# Nanobody variants against a SAM-dependent methyltransferase from Dialister

Target sequence: MNTGVTTIRNYSRPVRDEARERASALALPYVPREGTLEDMAAMNHMEGFLIYGKKQPSFWTGGEEYRFHLGTAVLRTAQMERGNSDRLCRLLPPERPLSVLDATFGQGGDSTVMSWFLGKEGNVTSLEKSTVLYEIGRVGLSSFDGGNERITKALRHIHLLHEDFRTFLQKAAPKSFDVIYFDTMFRAPVKRDVNRMEGFRRAASYDLLDEEILTLALHIARKRIIVKERPFSLLFQNSLFSSIYSHQGQSTAYGVIDV

Starting nanobody, with both chains numbered sequentially: QVQLVESGGRLVQTGGSLRLSCAASGDTDRIQGMGWFRQAPGKEREFVAAIFFSNGATYYADSVAGRFTISRDNAKNTVALQMNSLKPEDTAIYYCAAEVRIEGDLVKFYWGQGTQVTVSS

Predicted starting complex, target first:
Amino acid sequence: MNTGVTTIRNYSRPVRDEARERASALALPYVPREGTLEDMAAMNHMEGFLIYGKKQPSFWTGGEEYRFHLGTAVLRTAQMERGNSDRLCRLLPPERPLSVLDATFGQGGDSTVMSWFLGKEGNVTSLEKSTVLYEIGRVGLSSFDGGNERITKALRHIHLLHEDFRTFLQKAAPKSFDVIYFDTMFRAPVKRDVNRMEGFRRAASYDLLDEEILTLALHIARKRIIVKERPFSLLFQNSLFSSIYSHQGQSTAYGVIDV
Amino acid sequence: QVQLVESGGRLVQTGGSLRLSCAASGDTDRIQGMGWFRQAPGKEREFVAAIFFSNGATYYADSVAGRFTISRDNAKNTVALQMNSLKPEDTAIYYCAAEVRIEGDLVKFYWGQGTQVTVSS
């Protein structure tokens, strides 16, 4: 996706300087804010903009805007506070301390819930290939107010890397993480978009998880590999999976490989 | 513990229609959903369509969306795949699958033996 970096209208000098610095760091072109984003996109042959000027940067594309938000993590952590188990966190091994590699950060929801669940006894390292999702996540993790102390601490404890998980796994030391987590749900067809999700989908990098990557992950993980997918995913027919968890009424399932 | 039997596969002409059926037997009370997969000669098995029993939600592969319809007989553990506007690319062995709850959220998949669909030019 051809993406530029710009600012809000009526920007201050510090905002402009931040946008320029981040554009350089992200290897994206900086485009000074002049008029509407639609006109700037057409003039500069760009499909979207990473926008600075508010507390959290946003991504604009095709009239839609994505910002960092907690999504379902708020509900999921609230349910655990009520004594209910979380579908993902229940699959984490019980031993502590626990190191987790979230290979697919995305919006950061699963990383946030795992970091919240593990607390001080956890180490969540997360990977994101998309430059836009990485940058929005980077600022969100460091400065977003989670609405309560525990969620906010969970955000601050996540170590986010701008990395392709394929490249990262090829270089990672053997047995360097207790758990490796993949969420590959966005490779399957989705129903027509609702406006609130379109900006995220356009920013997301859709990667395939294959047997080669699972084999690499087996050398890196000490305890478990967990894969989130749609029910009926053919990936789960791979003999490496020891168990599959699918809840009635949910559009997601989890496959588990015991290492 | 669950047995699946497909029926209805045959030779049809391009542009034609065909209805496949899959009947489940055994411990059918634990079935959470059923679906169809296919495998063309020389290709890997691929997803076609699924229906979830709890809410009736249906999902389709892009290659068949708008042409195929999956449905469930409410009184039985039988699903059907109505295939319209058939193309030679739809030629495959069609497999029925069921997602069966074992304990808690733990599931297992069961497969039928398959039924051949051939679409002639």

All structures and binding effects described here were predicted by computation, and none was measured.

## Around target Pro231 and Phe232

The first substitution was E99K in CDR3, where Glu99 lay against target Phe232 and hydrogen-bonded to target Ser246. Binding after E99K was predicted to improve, and the variant became the parent sequence. Lys99 kept both interactions and also packed against Ser246, while the nanobody's Phe109 reached target Pro231. Hydrogen bonds were lost from the nanobody's Gln32, Asp105 and Trp111 to the target's Ser246 backbone, His247 and Gln237, respectively. Lysine's long aliphatic stem may have suited this partly nonpolar surface well enough to outweigh those losses.

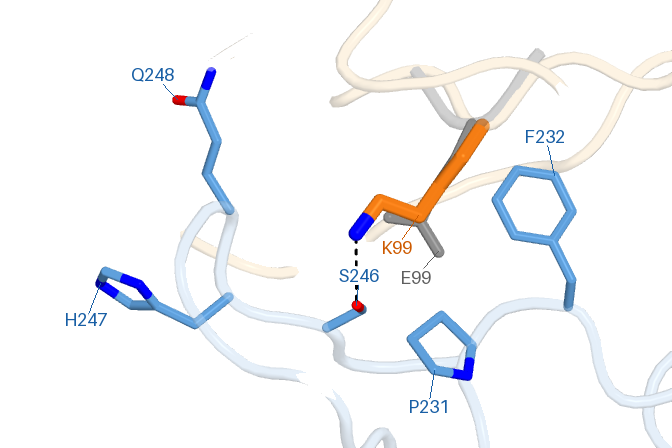
E99K near target Pro231, Phe232 and Ser246, with the old side chain in gray, the new one in orange and target residues in blue. Only one of the repeated predictions is pictured each time, with dashes for its possible hydrogen bonds; the text goes by what most predictions agree on, which may be fewer bonds.

F52L replaced a CDR2 ring that rested on target Pro231 and Phe232. This variant was predicted to associate less readily than the parent sequence. Leu52 only grazed target Phe232 and Gln250, so it probably gave up the ring's packing without supplying another interaction.

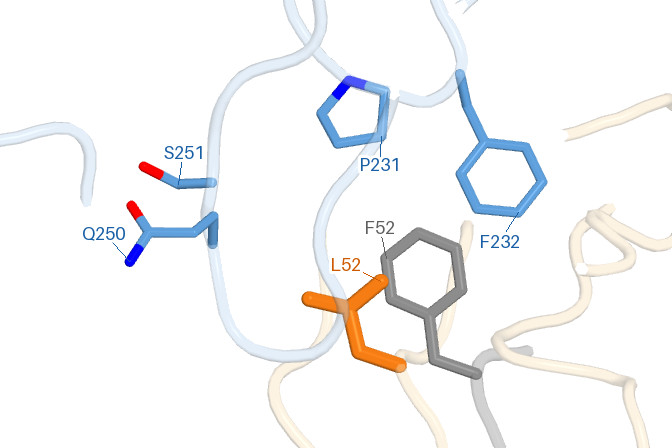
F52L beside target Pro231, Phe232 and Gln250.

F52W put a larger ring in place of the same phenylalanine. With this substitution, binding was expected to be far poorer. No reliable binding pose emerged, leaving no contacts to interpret, although the indole may have been too bulky for the site.

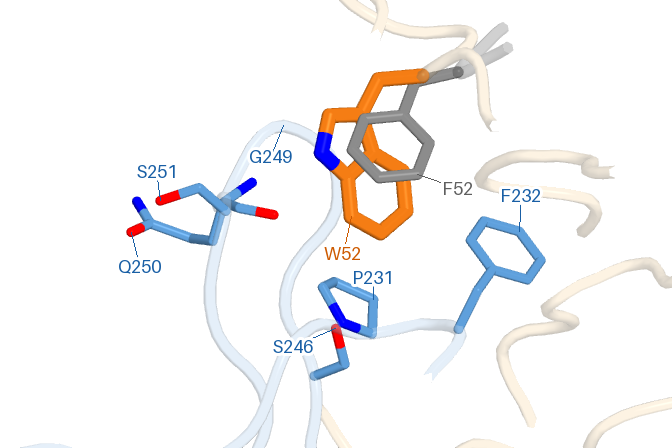
F52W with target Pro231, Phe232, Gly249 and Ser251.

## The CDR3 strand and the flanks of CDR2

V107W altered a CDR3 residue that made a backbone-to-backbone hydrogen bond with target Ile244 and packed against target Ile244 and Ser246. Modeling suggested that the nanobody lost much of its affinity. The variant could not be placed on the target with confidence. Where two backbones pair this closely, there may be little room for tryptophan.

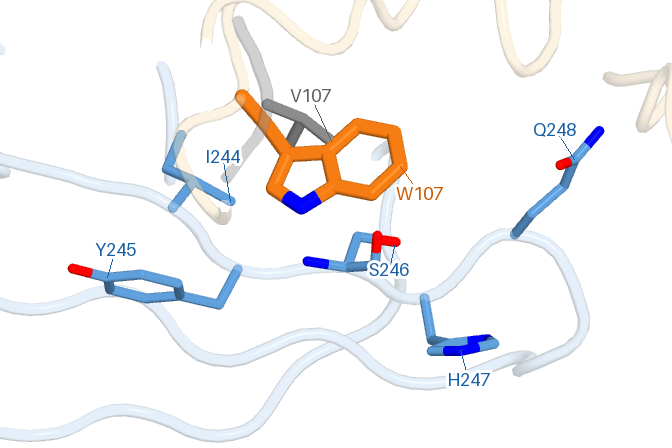
V107W, with the variant laid onto the parent's pose, beside target Ile244, Tyr245 and Ser246.

Y59R changed a CDR2 tyrosine that only brushed target Ser251. The variant's affinity was estimated to be far lower than that of the parent sequence, and its pose was uncertain. Losing so faint a contact hardly explained this. A long, positively charged side chain may have been unwelcome near target Arg230.

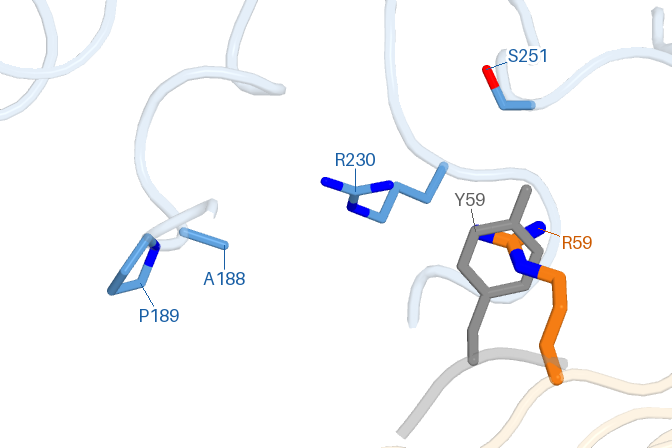
Y59R near target Pro189, Arg230 and Ser251.

L106I moved the branch point of a CDR3 side chain that lay across target Ser243 and Tyr245. Binding after L106I was predicted to weaken. Ile106 still met Tyr245 but no longer packed on Ser243, which suggested that leucine's shape spanned these two strand residues better.

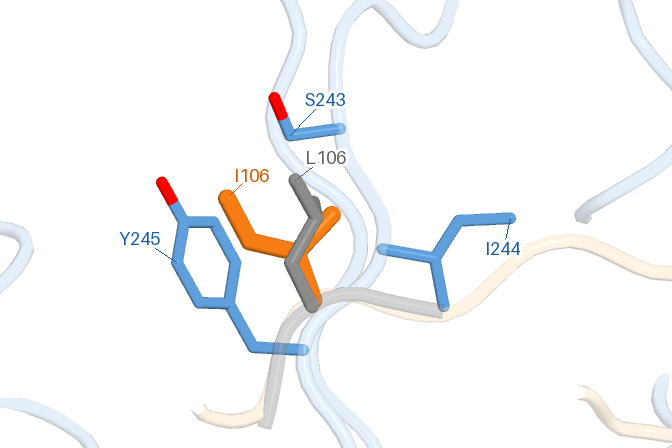
L106I against target Ser243, Ile244 and Tyr245.

A50G removed the CDR2 methyl group that touched target Phe232. The variant was predicted to associate far less readily than the parent sequence, and no dependable pose was found. Glycine may have left a gap beside the target's ring, loosened the nanobody's own strand, or both.

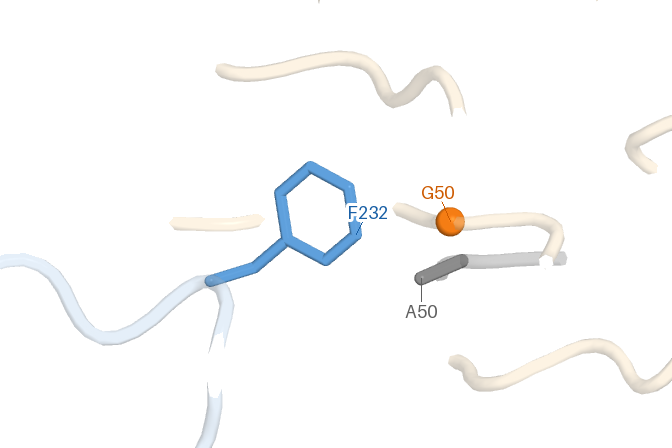
A50G next to target Phe232.

## The target's strand and loop from Ile244 to Ser251

F52E introduced a carboxylate where the nanobody's Phe52 still covered target Pro231 and Phe232. With this substitution, binding was expected to be better, and it joined E99K in the parent sequence. Glu52 gave up the ring's contacts and instead lay against target Gly249, hydrogen-bonding to its backbone. The nanobody's Lys99 now reached target Pro231, and its Trp111 regained the hydrogen bond to target Gln237. Glycine leaves the backbone accessible, so a polar group of the right reach could plausibly gain something here that leucine and tryptophan had not.

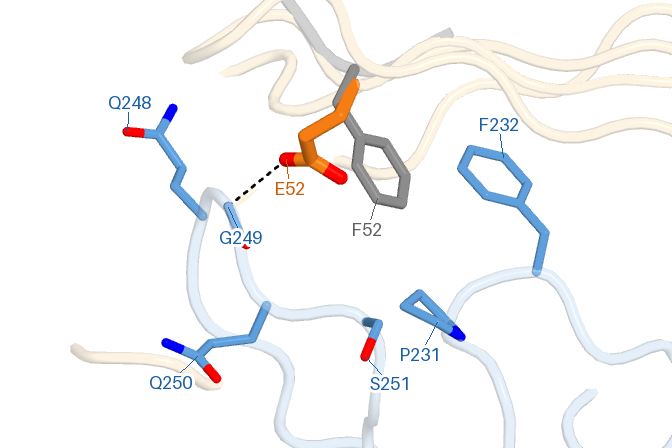
F52E with target Pro231, Phe232 and the loop from Gln248 to Ser251.

Q32Y changed the CDR1 glutamine that leaned on target Gln248. Modeling suggested a large loss of affinity. Tyr32 still touched Gln248, so the contacts did not explain the result. A rigid ring may have been harder to accommodate beside this polar loop than a flexible amide.

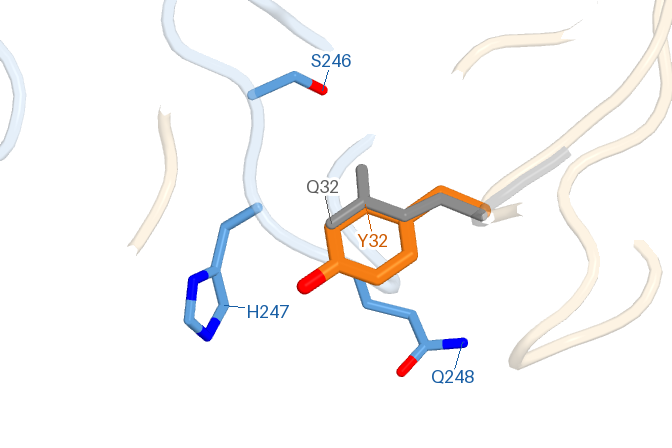
Q32Y near target Ser246, His247 and Gln248.

V107T swapped a methyl for a hydroxyl on the valine that paired with target Ile244 and packed against it and Ser246. The variant's affinity was estimated to be far below that of the parent sequence. Thr107 kept the backbone pairing and the Ser246 contact, and even added a hydrogen bond to the Ile244 backbone, but its packing against Ile244 was gone. Since threonine and valine are nearly the same shape, the site appeared to need nonpolar character as well as a close fit.

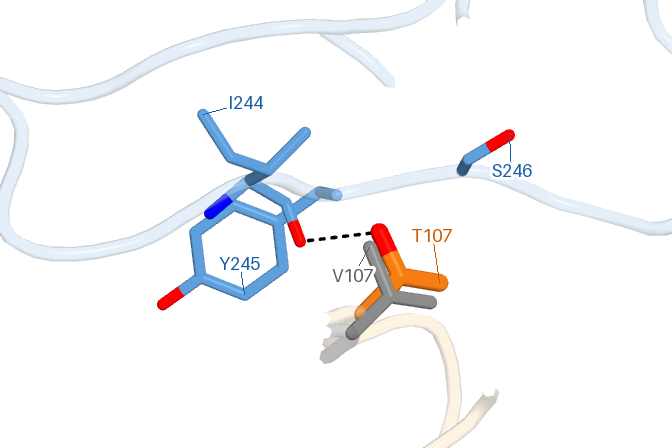
V107T alongside target Ile244, Tyr245 and Ser246.

Y59S shortened the nanobody tyrosine that skimmed target Ser251. Binding after Y59S was predicted to be essentially unchanged, and the parent sequence kept Tyr59. Ser59 made no persistent contact with the target. The ring therefore seemed dispensable, and the earlier trouble with arginine probably came from what that residue added.

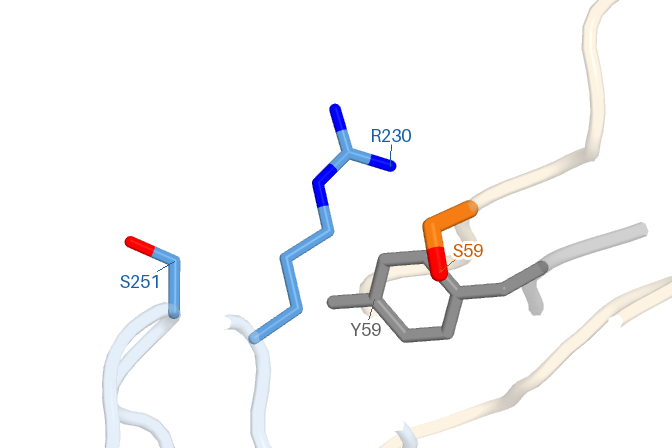
Y59S near target Arg230 and Ser251.

## Target Pro231, Phe232 and Gly249

K99Y replaced the nanobody lysine that ran along target Pro231, Phe232 and Ser246 and hydrogen-bonded to the serine. The variant was predicted to associate less readily than the parent sequence. Tyr99 retained only the Pro231 contact. The nanobody's Gln32 also came away from target Gln248, and its Glu52 lost the hydrogen bond to target Gly249. Glutamate and lysine had both reached Phe232 and Ser246 together, which a stiff ring apparently could not do.

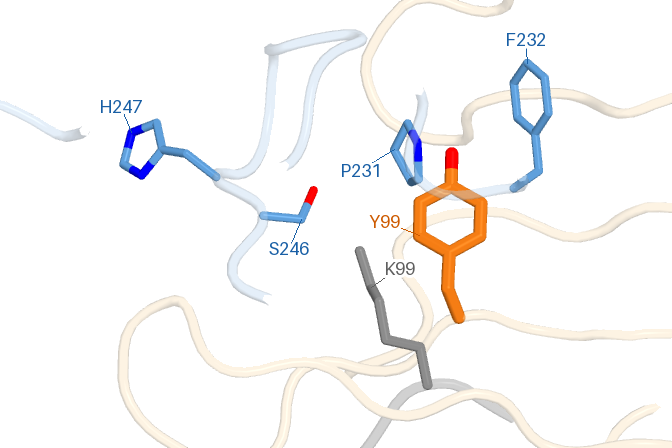
K99Y among target Pro231, Phe232 and Ser246.

F109D put a small acid in place of the CDR3 ring that packed against target Pro231 and Phe232. With this substitution, binding was expected to be far poorer. The modeling settled on no convincing pose. Aspartate would remove the aromatic packing and press a charge against a nonpolar patch, and either could have been costly.

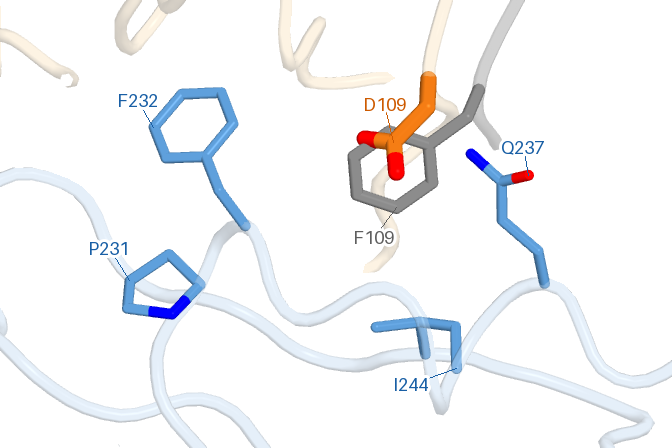
F109D facing target Pro231, Phe232, Gln237 and Ile244.

E52T shortened the nanobody glutamate that touched target Gly249 and hydrogen-bonded to its backbone. Modeling suggested that the nanobody lost a great deal of affinity. Thr52 made only glancing contact with Gly249, and the hydrogen bond was absent. Polarity alone seemed insufficient, as threonine lacked both the reach and the charge of glutamate.

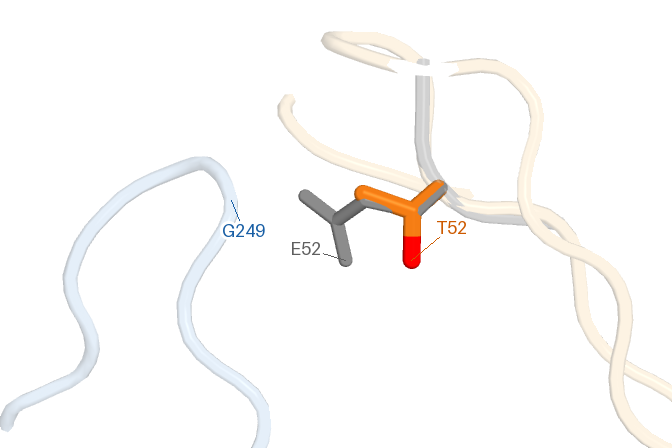
E52T beside target Gly249, with the parent nanobody laid onto the variant's pose.

## CDR3 and CDR1 along the target strand and Phe232

D105W replaced a CDR3 aspartate that formed a salt bridge with target Arg90, packed against target Tyr245 and His247, and paired backbones with target Ser246. The variant's affinity was estimated to be close to that of the parent sequence, which kept Asp105. Trp105 lost the salt bridge and the Tyr245 contact but preserved the backbone pairing, lay against Arg90 and His247, and hydrogen-bonded to His247. These interactions probably compensated for the lost charge pair.

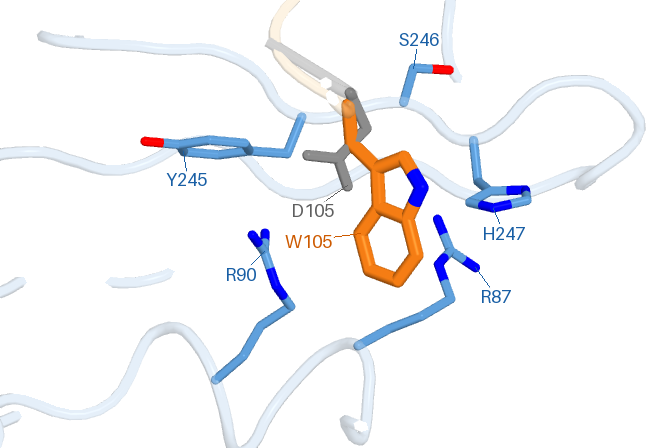
D105W with target Arg90, Tyr245, Ser246 and His247.

M34V changed a CDR1 methionine that made only marginal contact with target Phe232. Binding after M34V was predicted to improve, and the substitution was carried into the parent sequence. Val34 touched Phe232 just as lightly, so the contacts did not account for the gain. A compact, β-branched residue may have steadied the nanobody's strand beneath the binding surface.

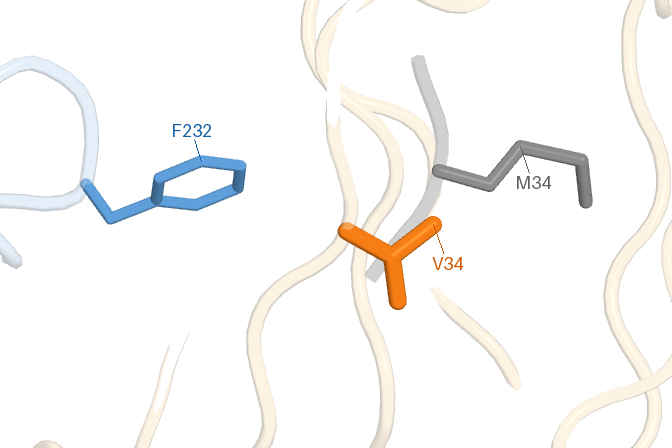
M34V near target Phe232.

V107M lengthened the nanobody valine that paired with target Ile244 and nestled against Ile244 and Ser246. The variant was predicted to associate far less readily than the parent sequence. Met107 kept the backbone hydrogen bond and the Ser246 contact but lost the packing against Ile244, while the nanobody's Gln32 gained a hydrogen bond to target Gln248. Taken with tryptophan and threonine, this suggested that the site needed a side chain that was compact and nonpolar at once.

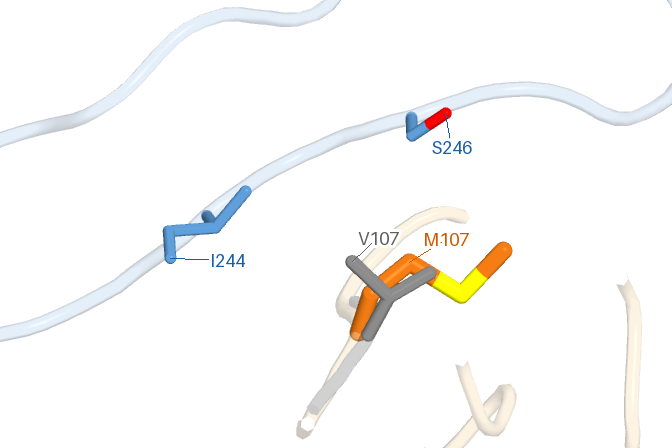
V107M beside target Ile244 and Ser246.

## The interface as a whole

The best design combined E99K, F52E and M34V. It was predicted to bind far better than the starting nanobody, and its interface was modeled with confidence.

Final sequence: QVQLVESGGRLVQTGGSLRLSCAASGDTDRIQGVGWFRQAPGKEREFVAAIEFSNGATYYADSVAGRFTISRDNAKNTVALQMNSLKPEDTAIYYCAAKVRIEGDLVKFYWGQGTQVTVSS

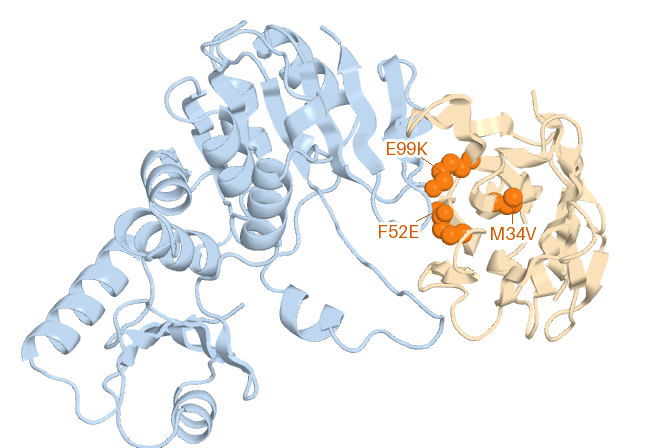
The whole final complex, with the target in pale blue, the nanobody in pale orange and the side chains changed by M34V, F52E and E99K as orange spheres.

The predictions favored a nanobody that enclosed target Phe232, here with Phe37, Phe47, Ala50, Lys99 and Phe109. Position 50 needed its methyl group, position 109 did far better with a ring than an acid, and position 99 preferred a long, flexible lysine that also reached target Pro231 and Ser246. The framework's Phe37, Arg45 and Trp111 covered target Leu234, with Trp111 also hydrogen-bonding to target Gln237, although these positions were never varied.

The other anchor was the backbone pairing of CDR3 with target Ile244 and Ser246. The predictions favored valine at nanobody position 107 and leucine at 106, whereas position 105 accepted either aspartate or tryptophan against target Arg90.

Beside the target's Gln248 and Gly249, the nanobody's Gln32 and Ser54 supplied the contacts, and glutamate was the best residue tried at position 52. Its own bond to Gly249 was not evident in the final model, so the reason for that preference remained tentative. Valine was favored over methionine at position 34, and position 59 tolerated tyrosine or serine. The predictions argued against larger rings at 32, 52 and 99, leucine or threonine at 52, arginine at 59, and any trade of the close packing on target Ile244 for extra bulk or an extra hydrogen bond.